Biochemist: A tryptophan between an aspartate and a tyrosine stands out on one strand of our target, a bacterial cupin. The binder is an antibody Fv.

The target sequence is MEIEVRKPTPEELEKLNIKSWPIWEKEESSFDWYYDEQETCYFLEGEVEVELPDGRRIKVEKGDLAVFPQGLKCKWNIKKAVRKHYNFG

The starting design is VH: QVQLQESGPGLVKPSETLSLTCAVSGYSINSNFYWGWIRQPPGKGLEWIGSILRSRYTSYNPSLKSRVTISVDTSKNQFSLKLSSVTAADTAVYYCAGRKSNSFAFDNWGQGTLVTVSS VL: QSVLTQPPSVSAAPGQKVTISCSGSSSDLSNPEYSWYQQLPGTAPKKLIYDNNKRASGIPDRFSGSKSGTSATLGITGLQTGDEADYYCGTPVSHRRFVFGGGTKLEIK

Backbone model:
């Protein structure tokens, strides 16, 4: 399972209708997480290090679009307070 | 500051649909809250039934999923529970509750309403 | 399905200290941030502890929470007769799903 992380264009954000997606915020913290469905996130602020089960660490930060696949188990290590749009499916 | 109040029939016949409504005040139903239903059979523990986020994203307890619908009426600032094909095992106090989308806890609870399933 | 296990009951005298445990028993349970709820007789539950160890507004500091691995603990010191209630742990098992422990009845004797 792979986390997709990329910098989307403004045109792509408009097509996805990102501004209609709910907002999630969380301060610096660490917690395990499980994705029972795919989640797509657009990070407005913050920085997180996501630890995968195989030990890889993926950085996600302000300006990133990240896709977390269904079935993913990971650990979030929030380094800077996060504010993100998110959507399921 | 968020206030929640359950309403609906206190008595439902077996095999029928239990239908409850939760009125939300102090916040818009389309704010970044998971609006949830939790029940408690008499003398038993709390059971999460399901939640809805922004009139769109539903999630249900797998043990109840085939019988549960949670929906929103934005014009009334309310969300609702429908539980189909009820039996006596569905007799419980039903609570509505709100959880901010950035919270791992239910912050606000209604007072609860007893629903009895009886012939 | 994931299950959060709590002891069915605990008891202690006024002024004493108790702890209430809550542990996950499923490999699918994330390493969650736990919350604790107090349910006084005849009332709705209210949030007591969130994010493992943070007290809800208005909760005195004799209530505390902690987490070690997949286990969480609610601590109550200086027990008062008004603390007699049911206590539930809870946690999300995913972004949108939630689970409660079975509950612990605290008796003050």
């Amino acid at each position: 399972m792979e986390i997709e992380v990329r910098k989307p264009t403004p045109e792509e954000l408009e097509k996805l209708n990102i501004k209609s997606w709910p907002i999630w915020e969380k301060e610096e913290s660490s917690f395990d997480w499980y994705y029972d469905e795919q989640e797509t996130c657009y990070f407005l602020e913050g920085e997180v290090e996501v630890e995968l089960p195989d030990g890889r660490r993926i950085k996600v930060e302000k300006g990133d679009l990240a896709v977390f696949p269904q079935g993913l188990k990971c650990k979030w290590n929030i380094k800077k307070a996060v504010r993100k749009h998110y959507n399921f499916g | 500051q968020v206030q929640l109040q359950e309403s609906g029939p206190g008595l439902v016949k077996p095999s029928e649909t239990l239908s409850l409504t939760c009125a939300v005040s102090g916040y818009s139903i389309n704010s970044n809250f998971y609006w949830g239903w939790i029940r408690q059979p008499p003398g038993k523990g709390l059971e999460w039934i399901g939640s809805i986020l922004r009139s769109r994203y539903t999630s249900y307890n797998p043990s109840l999923k085939s019988r549960v619908t949670i929906s929103v009426d934005t014009s009334k600032n309310q969300f609702s529970l429908k539980l189909s094909s009820v039996t006596a095992a569905d007799t419980a106090v039903y609570y509505c509750a709100g959880r901010k989308s950035n919270s791992f806890a239910f912050d606000n609870w209604g007072q609860g309403t007893l629903v009895t399933v009886s012939s | 399905q994931s299950v959060l296990t709590q002891p069915p009951s605990v008891s202690a005298a006024p002024g004493q200290k108790v702890t209430i445990s809550c542990s996950g028993s499923s490999s699918d349970l994330s390493n969650p941030e736990y919350s604790w709820y107090q349910q006084l007789p005849g009332t709705a539950p209210k949030k007591l502890i969130y994010d493992n160890n943070k007290r809800a507004s208005g909760i005195p500091d004799r209530f505390s929470g902690s987490k070690s691995g997949t286990s969480a603990t609610l601590g109550i010191t200086g027990l008062q007769t008004g603390d007699e209630a049911d206590y539930y742990c809870g946690t999300p098992v995913s972004h949108r799903r939630f689970v409660f422990g079975g509950g612990t009845k605290l008796e003050i004797k």

How does the antibody meet that tryptophan?

Structural biologist: That is W33, and both antibody chains touch it. I prefix antibody residues with HC or LC and leave target residues bare; numbering is sequential along each chain. The structures and binding outcomes are all predictions, with no measurements behind them.

Biochemist: The first step pairs HC R54W with HC F104L. What happens?

Structural biologist: HC R54, in CDR-H2, grazes S20, W21 and P22, while HC F104, in CDR-H3, rests against F31 and W33. Predicted affinity decreases, so the start remains our working design. The variant cannot be placed reliably, and neither edit can be blamed separately.

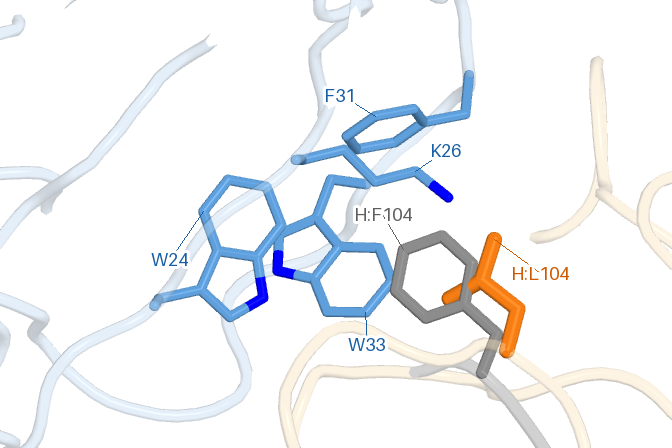
HC F104L is shown near W24, K26, F31 and W33, with the old side chain gray, the new one orange and target residues blue. Here and below, any dashes link polar atoms that lie close in one sampled model; only those that persist from model to model count as bonds in the text.

Biochemist: What about HC F104T alone?

Structural biologist: This replaces the same ring against F31 and W33, and the variant is expected to be a weaker binder, so it is dropped. Its binding geometry is uncertain, but a small polar threonine probably cannot reproduce phenylalanine's aromatic packing.

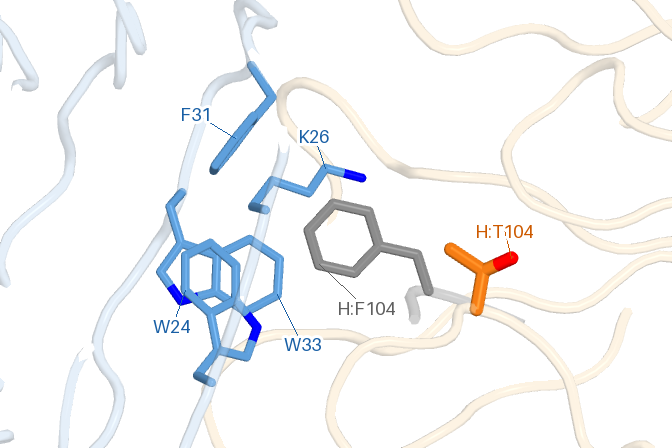
HC F104T is shown with W24, K26, F31 and W33.

Biochemist: And HC R54Q with HC N102S?

Structural biologist: HC R54 skims the stretch around P22, and HC N102, in CDR-H3, lies against E25. Predicted affinity is about unchanged, and neither edit is kept. The glutamine packs against P22 and the serine adds a hydrogen bond to the E25 backbone, but HC N32 and HC L53 lose packing with I23 and P22, respectively. The changes may cancel.

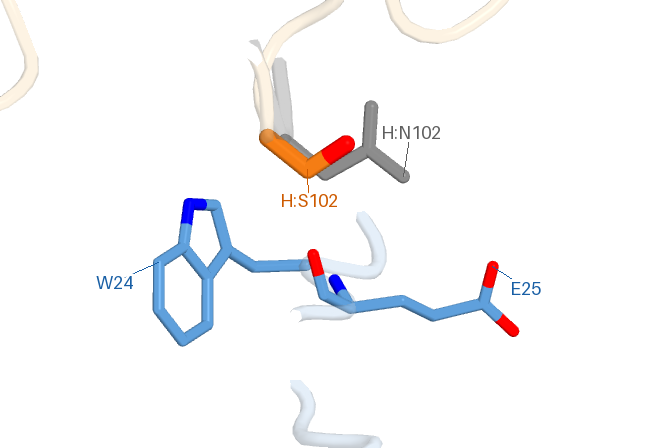
HC N102S appears beside W24 and E25.

Biochemist: What does LC P92V do?

Structural biologist: LC P92, in CDR-L3, leans on W33. The edit is predicted to be tolerated, without real gain, so proline stays. Valine also touches W33, suggesting that either small nonpolar side chain serves. New hydrogen bonds from CDR-L1 to S30 and D32 bring no evident benefit.

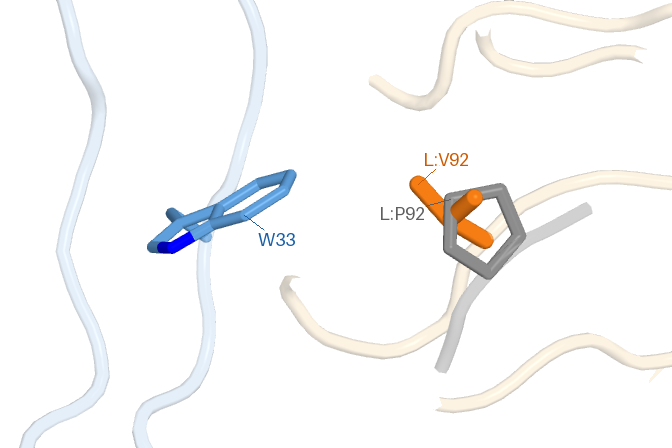
LC P92V is drawn next to W33.

Biochemist: How does HC S101N fare?

Structural biologist: HC S101, in CDR-H3, hydrogen-bonds to the I23 backbone and, through its own backbone, to W24. The modelled interface improves, and this becomes the working design. Asparagine keeps those bonds, packs against W24 and hydrogen-bonds to Y86. Its extra reach plausibly outweighs the loss of a salt bridge between LC D28 and K73.

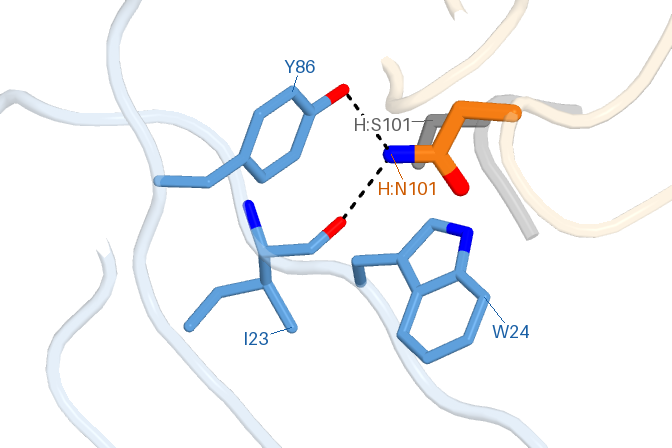
HC S101N is shown among I23, W24 and Y86.

Biochemist: The next step combines HC N101D and LC P32V. What follows?

Structural biologist: HC N101 engages I23, W24 and Y86, and LC P32, in CDR-L1, touches F31 and W33. Predicted affinity increases, so both edits carry forward. The aspartate holds on to W24 but gives up the bonds to I23 and Y86, the valine lies against D32, and LC S94 now meets Y34. These contacts do not readily explain the gain.

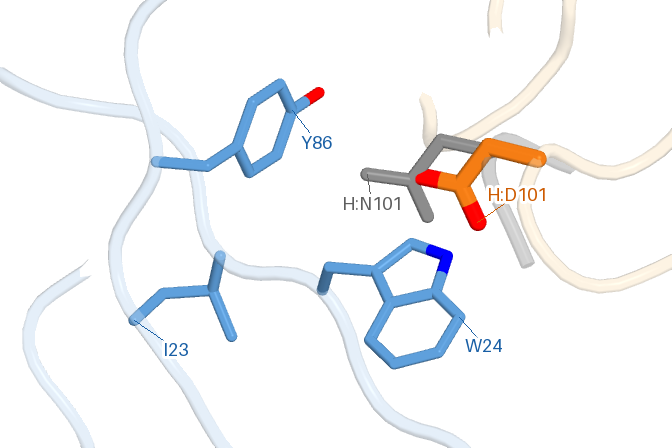
HC N101D appears with I23, W24 and Y86.

Biochemist: What if HC D101N restores the asparagine while LC V32 stays?

Structural biologist: HC D101 has W24 as its partner. The reverted design is expected to be a much weaker binder, so aspartate stays. The bonds to I23 and Y86 return, which shows that extra hydrogen bonds need not mean a better prediction. This step isolates aspartate's advantage in this background. Since the side chains are similar in size, charge may matter, though no salt bridge appears.

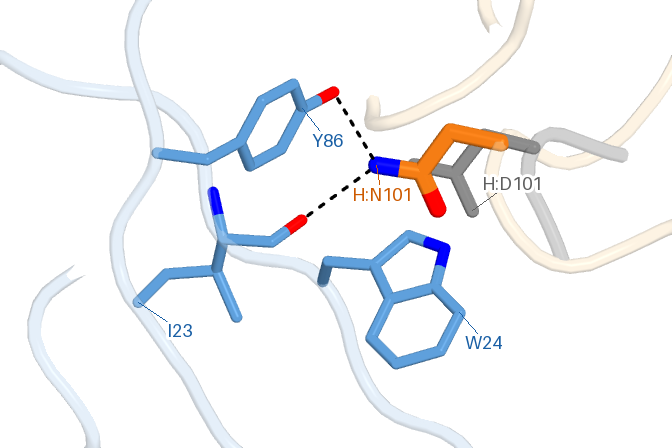
HC D101N is drawn beside I23, W24 and Y86.

Biochemist: What comes of HC Y57L, in CDR-H2?

Structural biologist: The tyrosine contacts P22 and F88 and hydrogen-bonds to N87. Replacing it is predicted to be very damaging, and the edit is discarded. Leucine retains only F88, and HC L53 loses Y86. The ring's reach and its hydroxyl probably help span this patch.

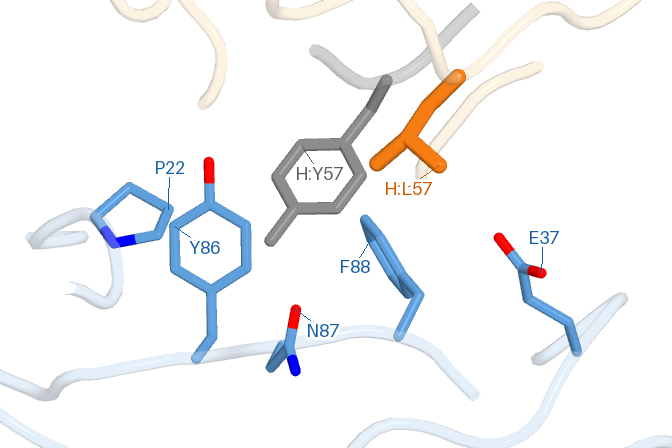
HC Y57L is shown with P22, E37, Y86, N87 and F88.

Biochemist: And LC H95D, in CDR-L3?

Structural biologist: LC H95 sits against W33 and F88. The variant is more likely to bind, by the model, and becomes the working design. Aspartate packs against W33 and Y35, pairs backbone to backbone with Y34, and hydrogen-bonds to the D36 backbone. That main-chain anchoring seems to outweigh having the negative D36 and E39 nearby.

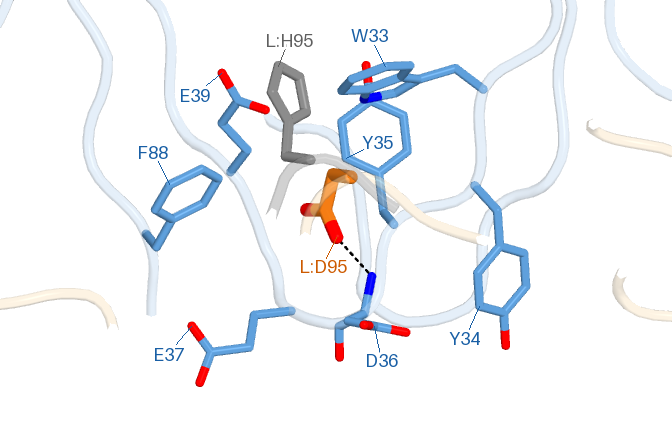
LC H95D appears with the W33 to E37 stretch, E39 and F88.

Biochemist: How about HC D101E?

Structural biologist: HC D101 still packs against W24 and bonds to it through the backbone. Predicted affinity decreases sharply, so the working design stands. Glutamate preserves those contacts and reaches Y86, while LC E33 loses a bond to the D32 backbone. The contacts hardly explain so large a drop, but charge alone appears insufficient, and the longer side chain may fit poorly.

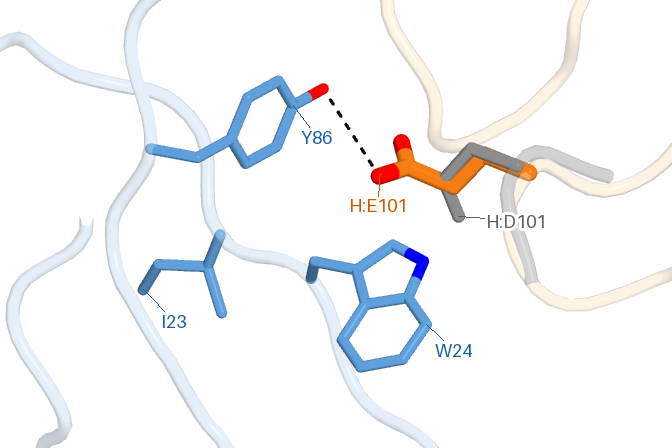
HC D101E is shown near I23, W24 and Y86.

Biochemist: What happens with HC R56T and LC D95P together?

Structural biologist: HC R56, in CDR-H2, only brushes P22 and N87, whereas LC D95 lies along W33 to D36. The modelled interface deteriorates greatly, and both edits are dropped. Threonine finds no lasting contact. Proline touches W33, Y35 and F88 but loses the bonds to Y34 and D36. Its lack of a backbone NH is a plausible cause, although the HC edit may contribute.

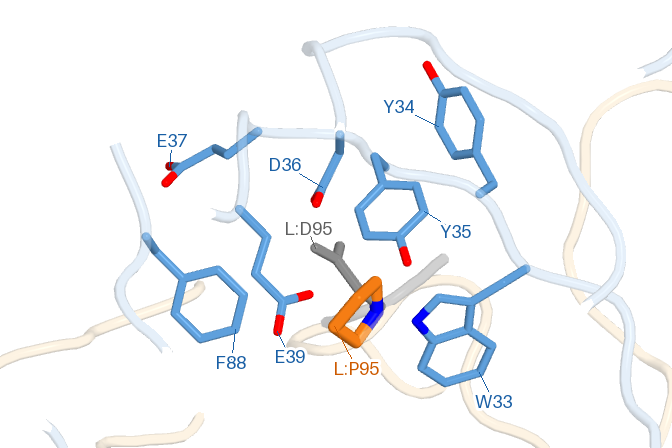
LC D95P is drawn with the W33 to E37 stretch, E39 and F88.

Biochemist: And LC E33L with LC D95E?

Structural biologist: LC E33, in CDR-L1, touches F31 and bonds to the backbone of D32, close to that residue's negative charge. LC D95 still follows W33 to D36. The pair is predicted to be advantageous and joins the working design. Leucine keeps the F31 contact without the charge repulsion. Glutamate keeps the Y34 backbone pairing and packs against W33 and F88, still near the charge of E39 but no longer that of D36. HC D101 also gains Y86, while HC Y57 loses its N87 bond. Reduced repulsion may explain the gain, but neither edit can take sole credit.

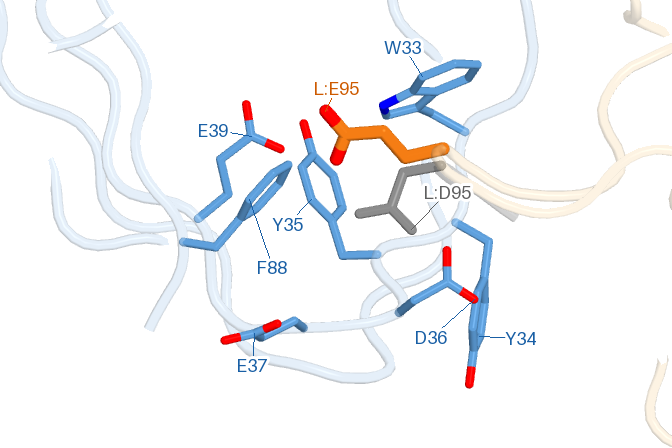
LC D95E is shown beside the W33 to E37 stretch, E39 and F88.

Biochemist: What do HC D101G and HC N102Y do?

Structural biologist: HC D101 now engages W24 and Y86, and HC N102 touches W24 and E25, bonding to the E25 backbone. By the model, this variant is far less likely to bind, and it is set aside. Glycine retains only the backbone bond to W24, and tyrosine only packing with E25. Lost contacts and a more flexible loop could both contribute.

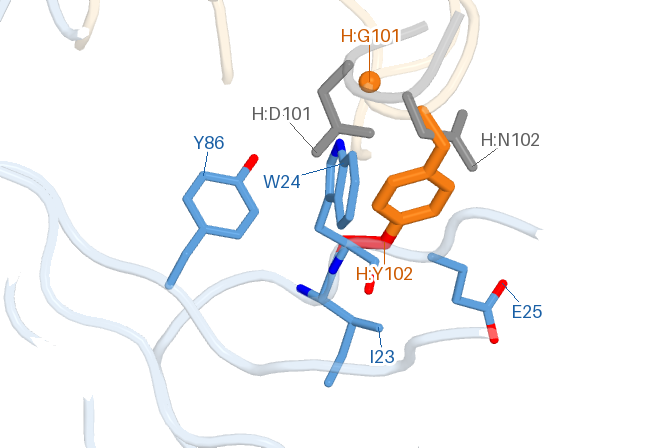
HC D101G and HC N102Y appear with I23, W24, E25 and Y86.

Biochemist: How does LC P92M compare?

Structural biologist: By now LC P92 makes only glancing contact with W33. Predicted affinity holds about level, so proline remains. Methionine scarcely reaches W33 either, although LC N31 gains contact with D32. Together with the valine result, this suggests a position that accepts various nonpolar residues.

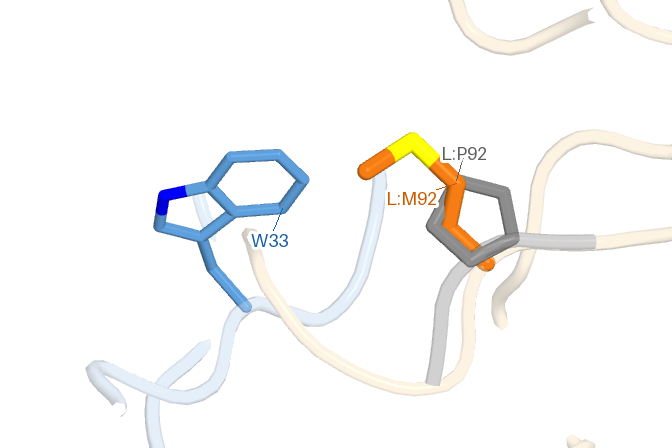
LC P92M is shown next to W33.

Biochemist: What about HC N102K with LC L33W?

Structural biologist: HC N102 lies against W24 and E25, and LC L33 against F31. The combination is expected to be a far weaker binder and is not kept. No dependable arrangement of the complex emerges. Tryptophan might crowd F31, or lysine might forfeit asparagine's contacts, but these are guesses.

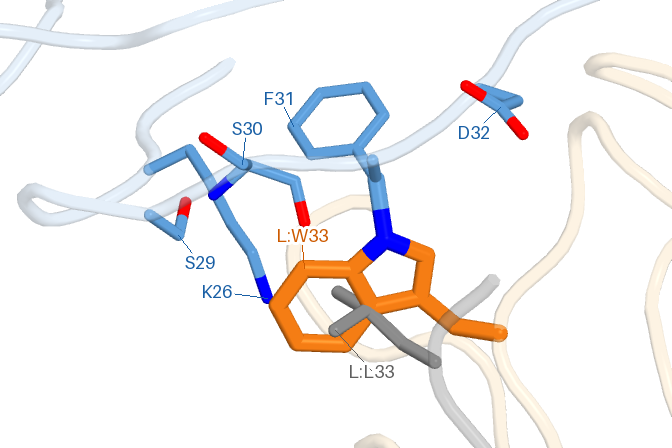
LC L33W is drawn with K26, S29, S30, F31 and D32.

Biochemist: And HC F104I with LC D51N?

Structural biologist: HC F104 nestles against K26, F31 and W33, while LC D51, in CDR-L2, forms a salt bridge with K26 near the like-charged E27. Predicted affinity decreases steeply, so both edits are rejected. The model cannot settle on a placement. Removing an aromatic ring and a charge partner around K26 probably costs too much, though their shares cannot be separated.

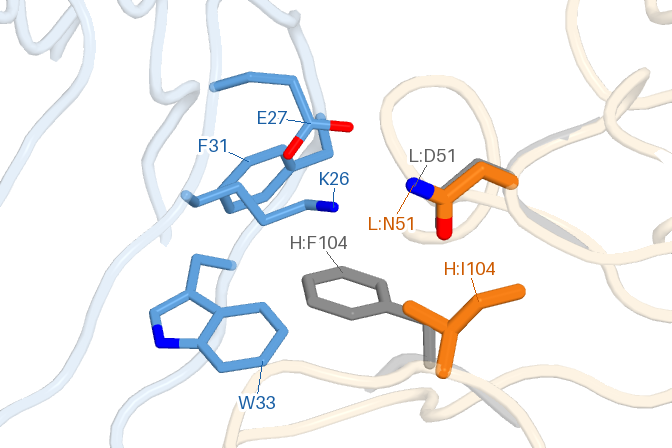
HC F104I and LC D51N are laid onto the earlier design's pose beside K26, E27, F31 and W33.

Biochemist: Which design comes out best overall?

Structural biologist: The working design carrying HC S101D, LC P32V, LC E33L and LC H95E relative to the start. It is expected to be a much stronger binder than the starting antibody, and its interface is modelled with confidence.

Its sequence is VH: QVQLQESGPGLVKPSETLSLTCAVSGYSINSNFYWGWIRQPPGKGLEWIGSILRSRYTSYNPSLKSRVTISVDTSKNQFSLKLSSVTAADTAVYYCAGRKDNSFAFDNWGQGTLVTVSS VL: QSVLTQPPSVSAAPGQKVTISCSGSSSDLSNVLYSWYQQLPGTAPKKLIYDNNKRASGIPDRFSGSKSGTSATLGITGLQTGDEADYYCGTPVSERRFVFGGGTKLEIK

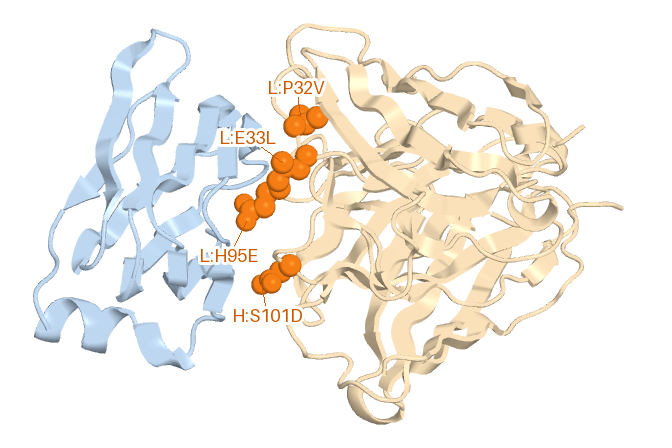
The whole final complex shows the target in pale blue and the binder in pale orange, with side chains that differ from the start as orange spheres.

Biochemist: So what does this target want from a binder?

Structural biologist: The predictions favor aromatic side chains against its aromatic patches: phenylalanine at HC 104 for F31 and W33, and tyrosine at HC 57 for F88. Beside W24 they favor aspartate at HC 101, followed by a small polar residue at HC 102. At LC 95 they favor an acidic residue whose backbone pairs with Y34, with glutamate there accompanied by leucine at LC 33 against F31. Salt bridges complete the modelled interface, joining LC D28 to K73, LC D51 to K26, LC K54 to E27, LC R96 to E37 and LC R97 to D36, although no step tests one alone.

They give little reason to change LC P92, and argue against removing the ring at HC 57 or HC 104, or swapping HC D101 for even asparagine or glutamate. On the evidence of paired edits only, they also discourage glycine at HC 101, large residues at HC 102, tryptophan at LC 33, asparagine at LC 51 and proline at LC 95.